# Reshaping a Nanobody Surface for an Acyl-CoA Thioester Hydrolase

The surface that the binder covers is a mixed one: helix faces, strand residues and connecting loops meet to form a largely nonpolar patch, broken by exposed backbone and a few polar or charged side chains. It belongs to an acyl-CoA thioester hydrolase from *Kurthia*, and the binder is a nanobody, a single antibody domain that makes contact mainly through three loops, CDR1 to CDR3.

Target sequence: MLPAYIEDVQTWLADFYYFEDIKVRFCETDLFGHMNNTVPFIYFEQVRTAYMENSGLMAQELEPGVFGVPVMANLHCDYVQQAYYNDVLKVGVKIARIGRSSIDMHYVALKGQEIIFTGTSTVVQMNKNTGKSIAFNNEQLESLTGTVK

Starting binder sequence: QVQLVESGGGSVQAGGSLRLSCAASGRTSSFYRMAWFRQAPGKERENVAVIGWAIDFTYYAESVKGRFTISRDNAKNTVYLQMNSLKPEDTAVYYCAADSRRFASALEPESYDYWGQGTQVTVSS

This is the structural model for those sequences.
């Protein structure tokens, strides 16, 4: 059973273009030989960070008064099938929605053609001093969309 | 600056094979994916296959799964579409496209910034 944020699996999958191969380590499995249910969040962080770095989306410059900081508002995983030691998963990430001050990201882990788990996260641009959200400016929106128009 | 040039189209009998090529030139380092689309007379342009430019990922439309294979040669900046077991309904103009947008649908023609001129494929029964 697939989660509500996946209306059509074929089209949802086709929009992913960034993947990393991740091999499930022995230390990531439990007593029953299954990948621990917390491990997907580590994989999501890994692929999200690499995606942002390769795309230039998350330049981590902490400059006074000019830029907000990214804050994870939520992180969610839906488990579809079990994964085991030595499985090689293709873990993908995409931007699913760009809001005024936030980005919704979706994740998928594939073993061959099979979905093993999926997930979502929301990243919010926030003023670190006030705790209030900051809308993306035009330069940031252009970076997020990567458009030539 | 960016140019996409298709080749390899032609006429073939049903059951035959063709291999299309799409050579990309210019600033291709910004591409996220390339795709093949096709358009039959009187029909809308539809996705056939998608391939990641820098990332090993492929997608196929249901109507061509198992018959068509998309591939890439990084050294030549060229994407290929191997079309086997061709059917008359595969008759169309085939277009190569490239997308450099971070937020875009891979299956929609309007998401692609760069297009080739198209190459005709005709499959006779």
């Amino acid at each position: 059973m697939l989660p509500a944020y996946i209306e059509d699996v074929q089209t949802w999958l086709a929009d992913f273009y960034y993947f990393e191969d991740i091999k499930v380590r022995f230390c990531e499995t439990d007593l029953f030989g299954h990948m621990n249910n917390t491990v997907p969040f580590i994989y999501f962080e890994q692929v999200r960070t690499a995606y942002m770095e390769n795309s230039g989306l998350m330049a981590q410059e902490l400059e006074p008064g000019v830029f907000g900081v990214p804050v994870m508002a939520n992180l969610h995983c839906d488990y579809v099938q079990q994964a085991y030691y030595n499985d090689v998963l293709k873990v993908g990430v995409k931007i699913a929605r760009i809001g005024r001050s936030s980005i919704d990201m979706h994740y998928v882990a594939l073993k061959g053609q099979e979905i093993i788990f999926t997930g979502t996260s929301t990243v919010v641009q926030m003023n670190k001093n006030t705790g209030k959200s900051i809308a993306f400016n035009n330069e940031q929106l252009e970076s997020l969309t990567g458009t030539v128009k | 600056q960016v140019q996409l040039v298709e080749s390899g189209g032609g006429s073939v009998q049903a059951g035959g094979s063709l291999r299309l090529s799409c050579a990309a030139s210019g600033r291709t380092s910004s591409f996220y994916r390339m795709a093949w689309f096709r358009q039959a007379p009187g029909k809308e342009r539809e996705n056939v296959a998608v391939i990641g430019w820098a990332i090993d990922f492929t997608y196929y439309a249901e109507s061509v799964k198992g018959r068509f294979t998309i591939s890439r040669d990084n050294a030549k900046n060229t994407v290929y579409l191997q079309m086997n077991s061709l059917k008359p309904e595969d008759t169309a103009v085939y277009y190569c496209a490239a997308d450099s947008r971070r937020f875009a649908s891979a299956l929609e023609p309007e998401s692609y910034d760069y297009w080739g001129q198209g190459t005709q494929v005709t499959v006779s029964s």

Numbering runs sequentially along each chain, not by an antibody scheme. All structures here are computed models, and whether a change helps or hurts binding is likewise a computed prediction that no experiment has confirmed.

In the starting model, CDR1 residues Y32 and R33 lie against target Y17. CDR2 places I55 on target F19, and F57 and Y59 along the helix around target A14. In CDR3, R102 bonds to target backbone, while F103 covers target strand residues I95 to I98.

## 1. S105R

Binder S105, in CDR3, sits near target D15 without a steady contact. The substitution S105→R replaces a small polar side chain with a long, positively charged one.

With S105→R, this binder is predicted to grip the target better, and the variant becomes the best design so far. R105 approaches target D15 and A96, though neither contact is firm. Opposite charges on R105 and D15 probably help. Elsewhere, binder Y59 reaches target T11, and D113 hydrogen-bonds to target T147.

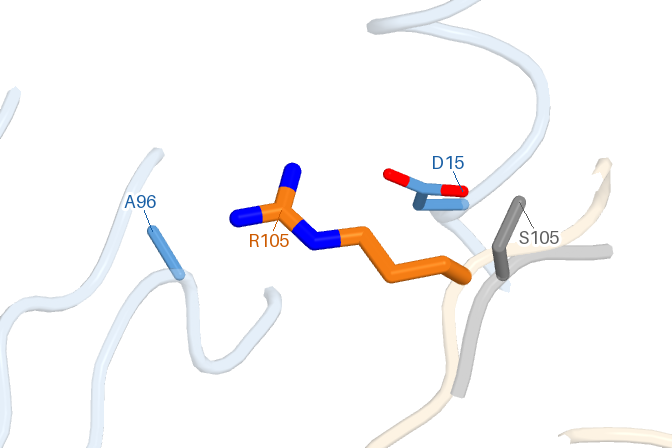
S105→R near target D15 and A96, with the old side chain in gray, the new one in orange and target residues in blue. Dashes in these pictures mark polar contacts in a single prediction; the text counts only contacts that most of the models share.

## 2. F57W/F103L

Two aromatic residues change together. Binder F57, in CDR2, touches target L13 and A14; F103, in CDR3, covers target I95, A96, R97, I98 and T145.

With F57→W/F103→L, the binder likely ranks alongside the best design so far, which stays unchanged. W57 now meets target L13, F19 and L110, while L103 keeps only I95 and I98. Wider contact at one position may offset narrower contact at the other, but the pair cannot be separated.

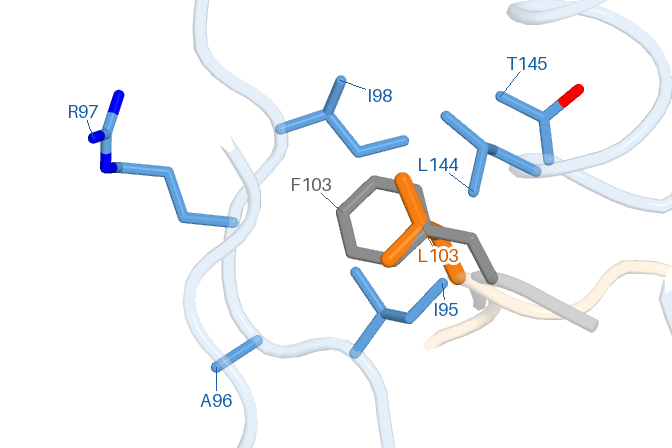
F103→L beside target I95, A96, R97, I98, L144 and T145.

## 3. S30N/Y32R

Both substitutions fall in CDR1. Binder S30 is close to target V148 and K149 without holding either, and Y32 rests on target Y17 and V148.

The S30→N/Y32→R variant is predicted to match the best design so far, which is kept. N30's side chain gains a hydrogen bond to the backbone of target V148, and R32 retains both of Y32's contacts. R105 also forms a salt bridge with target D15, while D113 loses its bond to T147. These exchanges may simply balance.

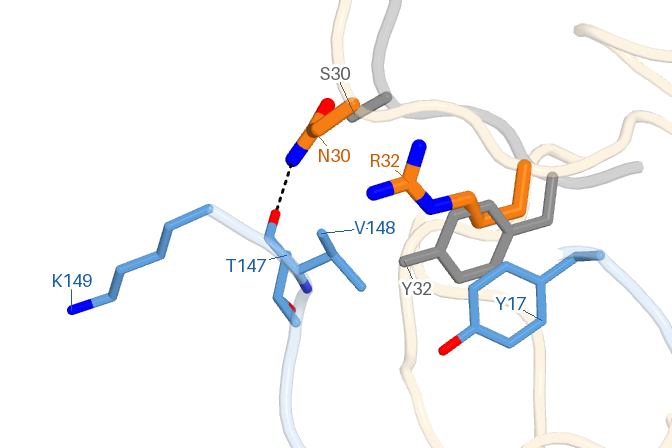
S30→N and Y32→R near target Y17, T147, V148 and K149.

## 4. D56E

Binder D56, in CDR2, lies near target Q113 but makes no steady contact. D56→E lengthens the side chain and keeps its negative charge.

For binding to the target, D56→E is predicted to be inconsequential, and the best design so far stands. E56 is no better engaged with Q113 than D56 was, which fits a conservative change at the interface's edge.

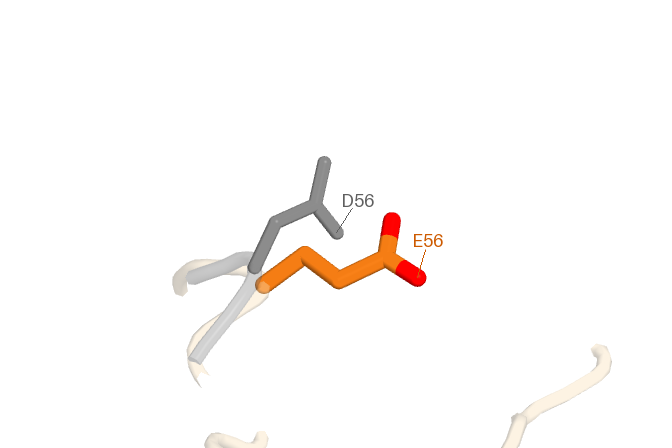
D56→E in CDR2, with no target residue close enough to be drawn.

## 5. R102W

Binder R102, in CDR3, is richly connected. Its backbone hydrogen-bonds to target Y17 and Y51 and to the backbone of G146; its side chain bonds to the backbone of S143 and lies against S55 and V148. R102→W replaces it with a large, uncharged aromatic residue.

Our model suggests that R102→W strongly hinders recognition of the target, so the substitution is dropped. The modelled placement of this variant is too uncertain for its contacts to be read. Tryptophan lacks arginine's charge and much of its hydrogen-bonding capacity, a likely part of the loss.

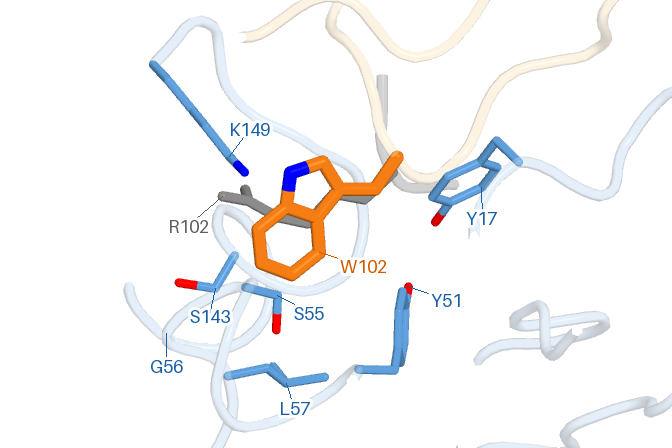
R102→W near target Y17, Y51, S55, G56, L57, S143 and K149.

## 6. Y32N

Binder Y32, which touches target Y17 and V148, is now changed alone. Y32→N exchanges a large aromatic side chain for a small polar one.

With Y32→N, this binder is predicted to grip the target far better, and it becomes the best design so far. Yet N32 keeps only the Y17 contact, and D113 loses its hydrogen bond to target T147. The contacts therefore do not explain the gain.

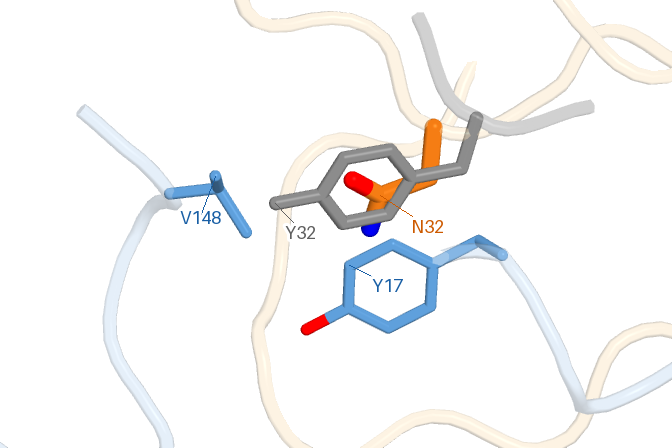
Y32→N near target Y17 and V148.

## 7. F103Y

Binder F103 still covers target I95, A96, R97, I98 and T145. F103→Y keeps the aromatic ring and adds a hydroxyl group.

With F103→Y, the binder likely ranks alongside the best design so far, which is retained. Y103 touches the same five residues, so the similar result is unsurprising. Nearby, R102's side chain gains a hydrogen bond to the backbone of target S55 and a contact with G146.

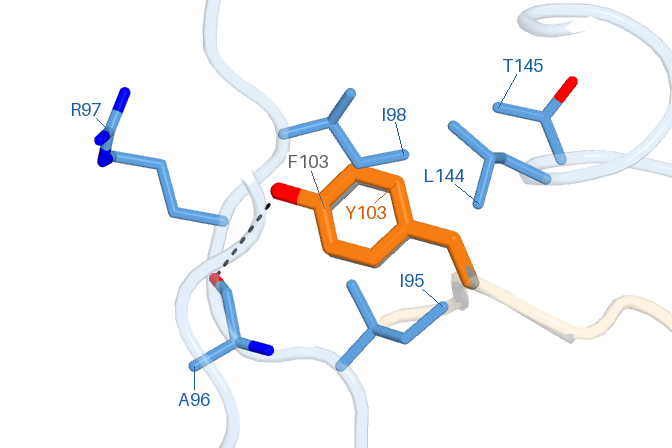
F103→Y beside target I95, A96, R97, I98, L144 and T145.

## 8. I55P

Binder I55, in CDR2, rests on target F19. I55→P keeps a nonpolar side chain but brings proline's rigid backbone.

The I55→P variant is predicted to fall below the best design so far and is not carried forward. P55 still touches F19, and S100 gains a contact with target T147, so the contacts do not account for the decline. Proline's restricted backbone may suit this loop poorly.

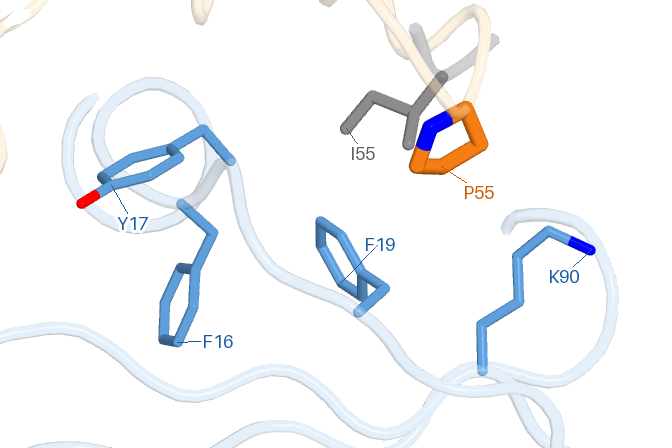
I55→P near target F16, Y17, F19 and K90.

## 9. G52V/L107V

Binder G52, in CDR2, has no steady target contact, while L107, in CDR3, touches target T11. Both become valine.

For binding to the target, G52→V/L107→V is predicted to be beneficial, and the pair enters the best design so far. V52 now meets target A14, whereas V107 only comes near T11. F57 also touches target Q10, and R102's side chain bonds to the backbone of S55. New nonpolar contact at A14 may contribute, but the two substitutions were not tested apart.

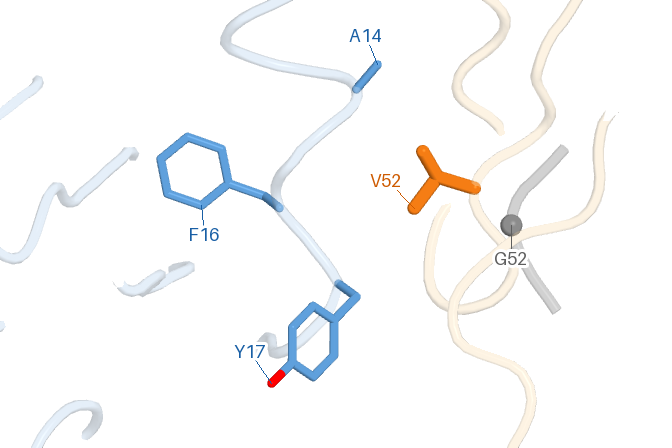
G52→V near target A14, F16 and Y17.

## 10. F57W/Y59D

Two CDR2 aromatics change. Binder F57 touches target Q10, L13 and A14; Y59 touches Q10 and T11.

Our model suggests that F57→W/Y59→D strongly hinders recognition of the target, and the pair is set aside. W57 actually gains contacts, including a side-chain hydrogen bond to the backbone of Q10, but D59 keeps only Q10. R102 loses its bonds to target Y17 and S55. Replacing an aromatic ring with a small charged group at position 59 is a plausible cause, though not an isolated one.

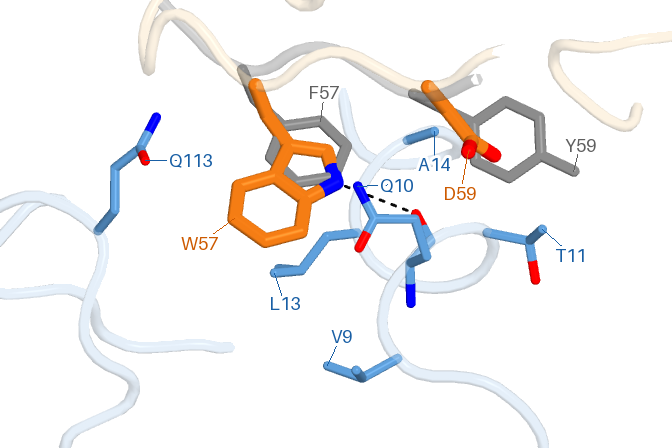
F57→W and Y59→D near target V9, Q10, T11, L13, A14 and Q113.

## 11. F103Y

F103→Y returns, now in a binder carrying V52 and V107. As before, F103 covers target I95, A96, R97, I98 and T145.

With F103→Y, this binder is predicted to grip the target about the same, and the best design so far does not change. Y103 again reproduces every contact. The added hydroxyl appears to be tolerated without finding a useful partner.

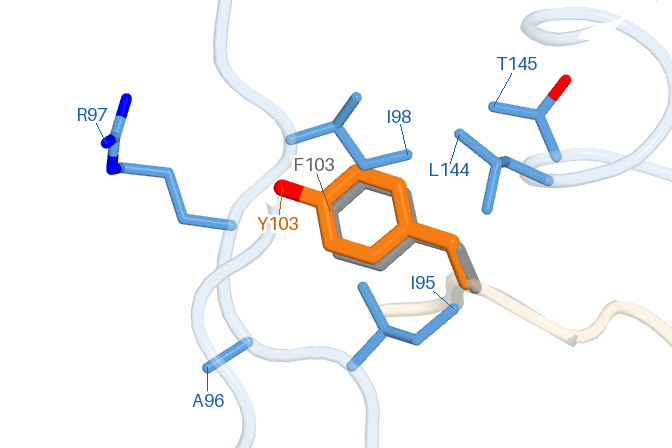
F103→Y beside target I95, A96, R97, I98, L144 and T145, in the binder with V52 and V107.

## 12. F103V

The same binder residue, F103, now becomes valine, which is nonpolar but much smaller and not aromatic.

With F103→V, the binder likely ranks alongside the best design so far, which again remains in place. V103 touches only target I95. R105 gains a salt bridge with target D15 but gives up a hydrogen bond to the backbone of A96. The lost ring contacts seem to matter less than their number implies.

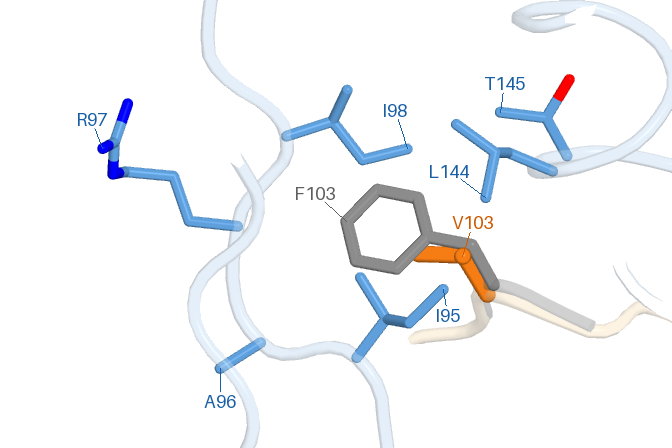
F103→V beside target I95, A96, R97, I98, L144 and T145.

## 13. N32Y/V52I

Binder N32 touches target Y17, and V52 touches target A14. N32→Y restores the original aromatic residue, while V52→I slightly enlarges a nonpolar one.

The N32→Y/V52→I variant is predicted to fall far below the best design so far and is rejected. Y32 regains target V148, I52 keeps A14, and D113 bonds to T147 again, so a tally of contacts would not foresee the drop. Because Y32→N alone was favorable, the return of tyrosine is a likely contributor; the effect of V52→I remains unknown.

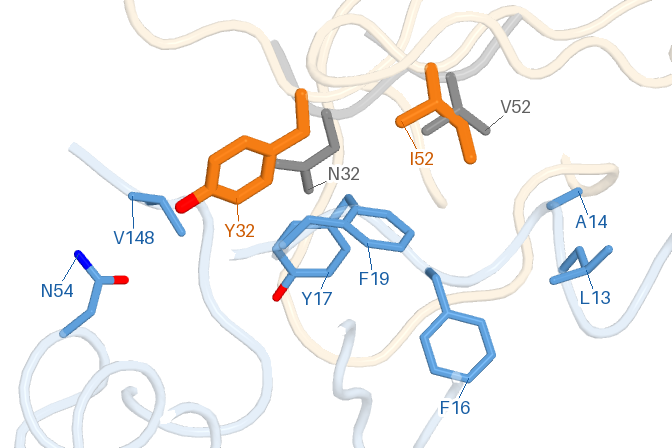
N32→Y and V52→I near target L13, A14, F16, Y17, F19, N54 and V148.

## 14. D56G/F57Y

Binder D56 lies near target Q113 without a steady contact, and its neighbor F57 touches target Q10, L13 and A14. D56→G removes a charged side chain; F57→Y adds a hydroxyl to the ring.

For binding to the target, D56→G/F57→Y is predicted to be beneficial, giving a new best design so far. Y57's side chain hydrogen-bonds to the backbone of Q10 while still covering L13 and A14; G56 touches nothing. K65 also bonds to Q10. A ring that can also hydrogen-bond probably suits this site, although the role of D56→G is not isolated.

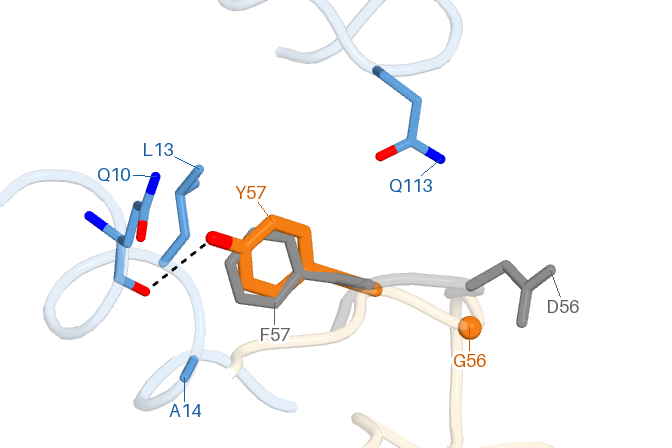
D56→G and F57→Y near target Q10, L13, A14 and Q113.

## 15. Y57A/R102Y

Binder Y57 holds target Q10, L13 and A14. R102's side chain now hydrogen-bonds to the backbone of target N54, S143 and T147. Y57→A/R102→Y alters both.

Our model suggests that Y57→A/R102→Y strongly hinders recognition of the target, and the best design so far is kept. A57 has no steady contact. Y102 preserves the bond to N54 but loses those to S143 and T147. Lost ring contact and lost hydrogen bonds may both contribute, in unknown shares.

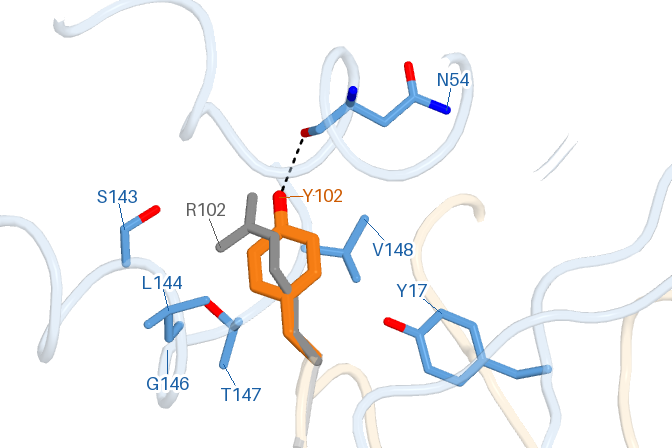
R102→Y near target Y17, N54, S143, L144, G146, T147 and V148.

## The final design

The overall best is the D56→G/F57→Y variant, which also carries S105→R, Y32→N, G52→V and L107→V. It is predicted to bind far better than the starting design.

Final binder sequence: QVQLVESGGGSVQAGGSLRLSCAASGRTSSFNRMAWFRQAPGKERENVAVIVWAIGYTYYAESVKGRFTISRDNAKNTVYLQMNSLKPEDTAVYYCAADSRRFARAVEPESYDYWGQGTQVTVSS

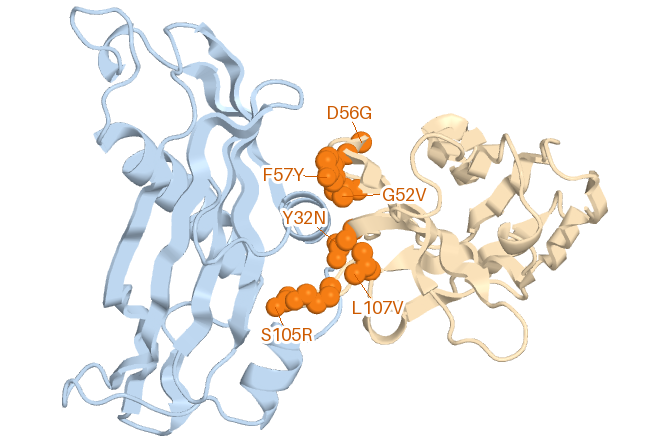
The whole final complex, with the target in pale blue, the binder in pale orange and side chains that differ from the start as orange spheres.

## What this target wants from a binder

The predictions favor arginine at position 102, where its side chain can bond to exposed target backbone. Tryptophan there fared far worse alone, and tyrosine did so alongside Y57→A.

Along the helix around target A14, they favor a hydrogen-bonding aromatic at 57, a small nonpolar residue at 52 and tyrosine at 59. The evidence for all three comes from paired substitutions. Tryptophan at 57 gave mixed results in two different pairs, so size alone is no guide. At 55, isoleucine is preferred to proline.

Position 32 favors asparagine over tyrosine, while arginine, tested with S30→N, offered no clear gain over tyrosine. Arginine at 105 suits the neighborhood of acidic D15. Position 103 is permissive: tyrosine and valine matched phenylalanine, as did leucine when paired with F57→W.

The changes to avoid are those that remove R102, restore Y32 or put proline at 55; an acidic residue at 59 also looks risky. The broader lesson is that contact counts mislead: N32 touches less than Y32, yet is predicted to serve the binder far better.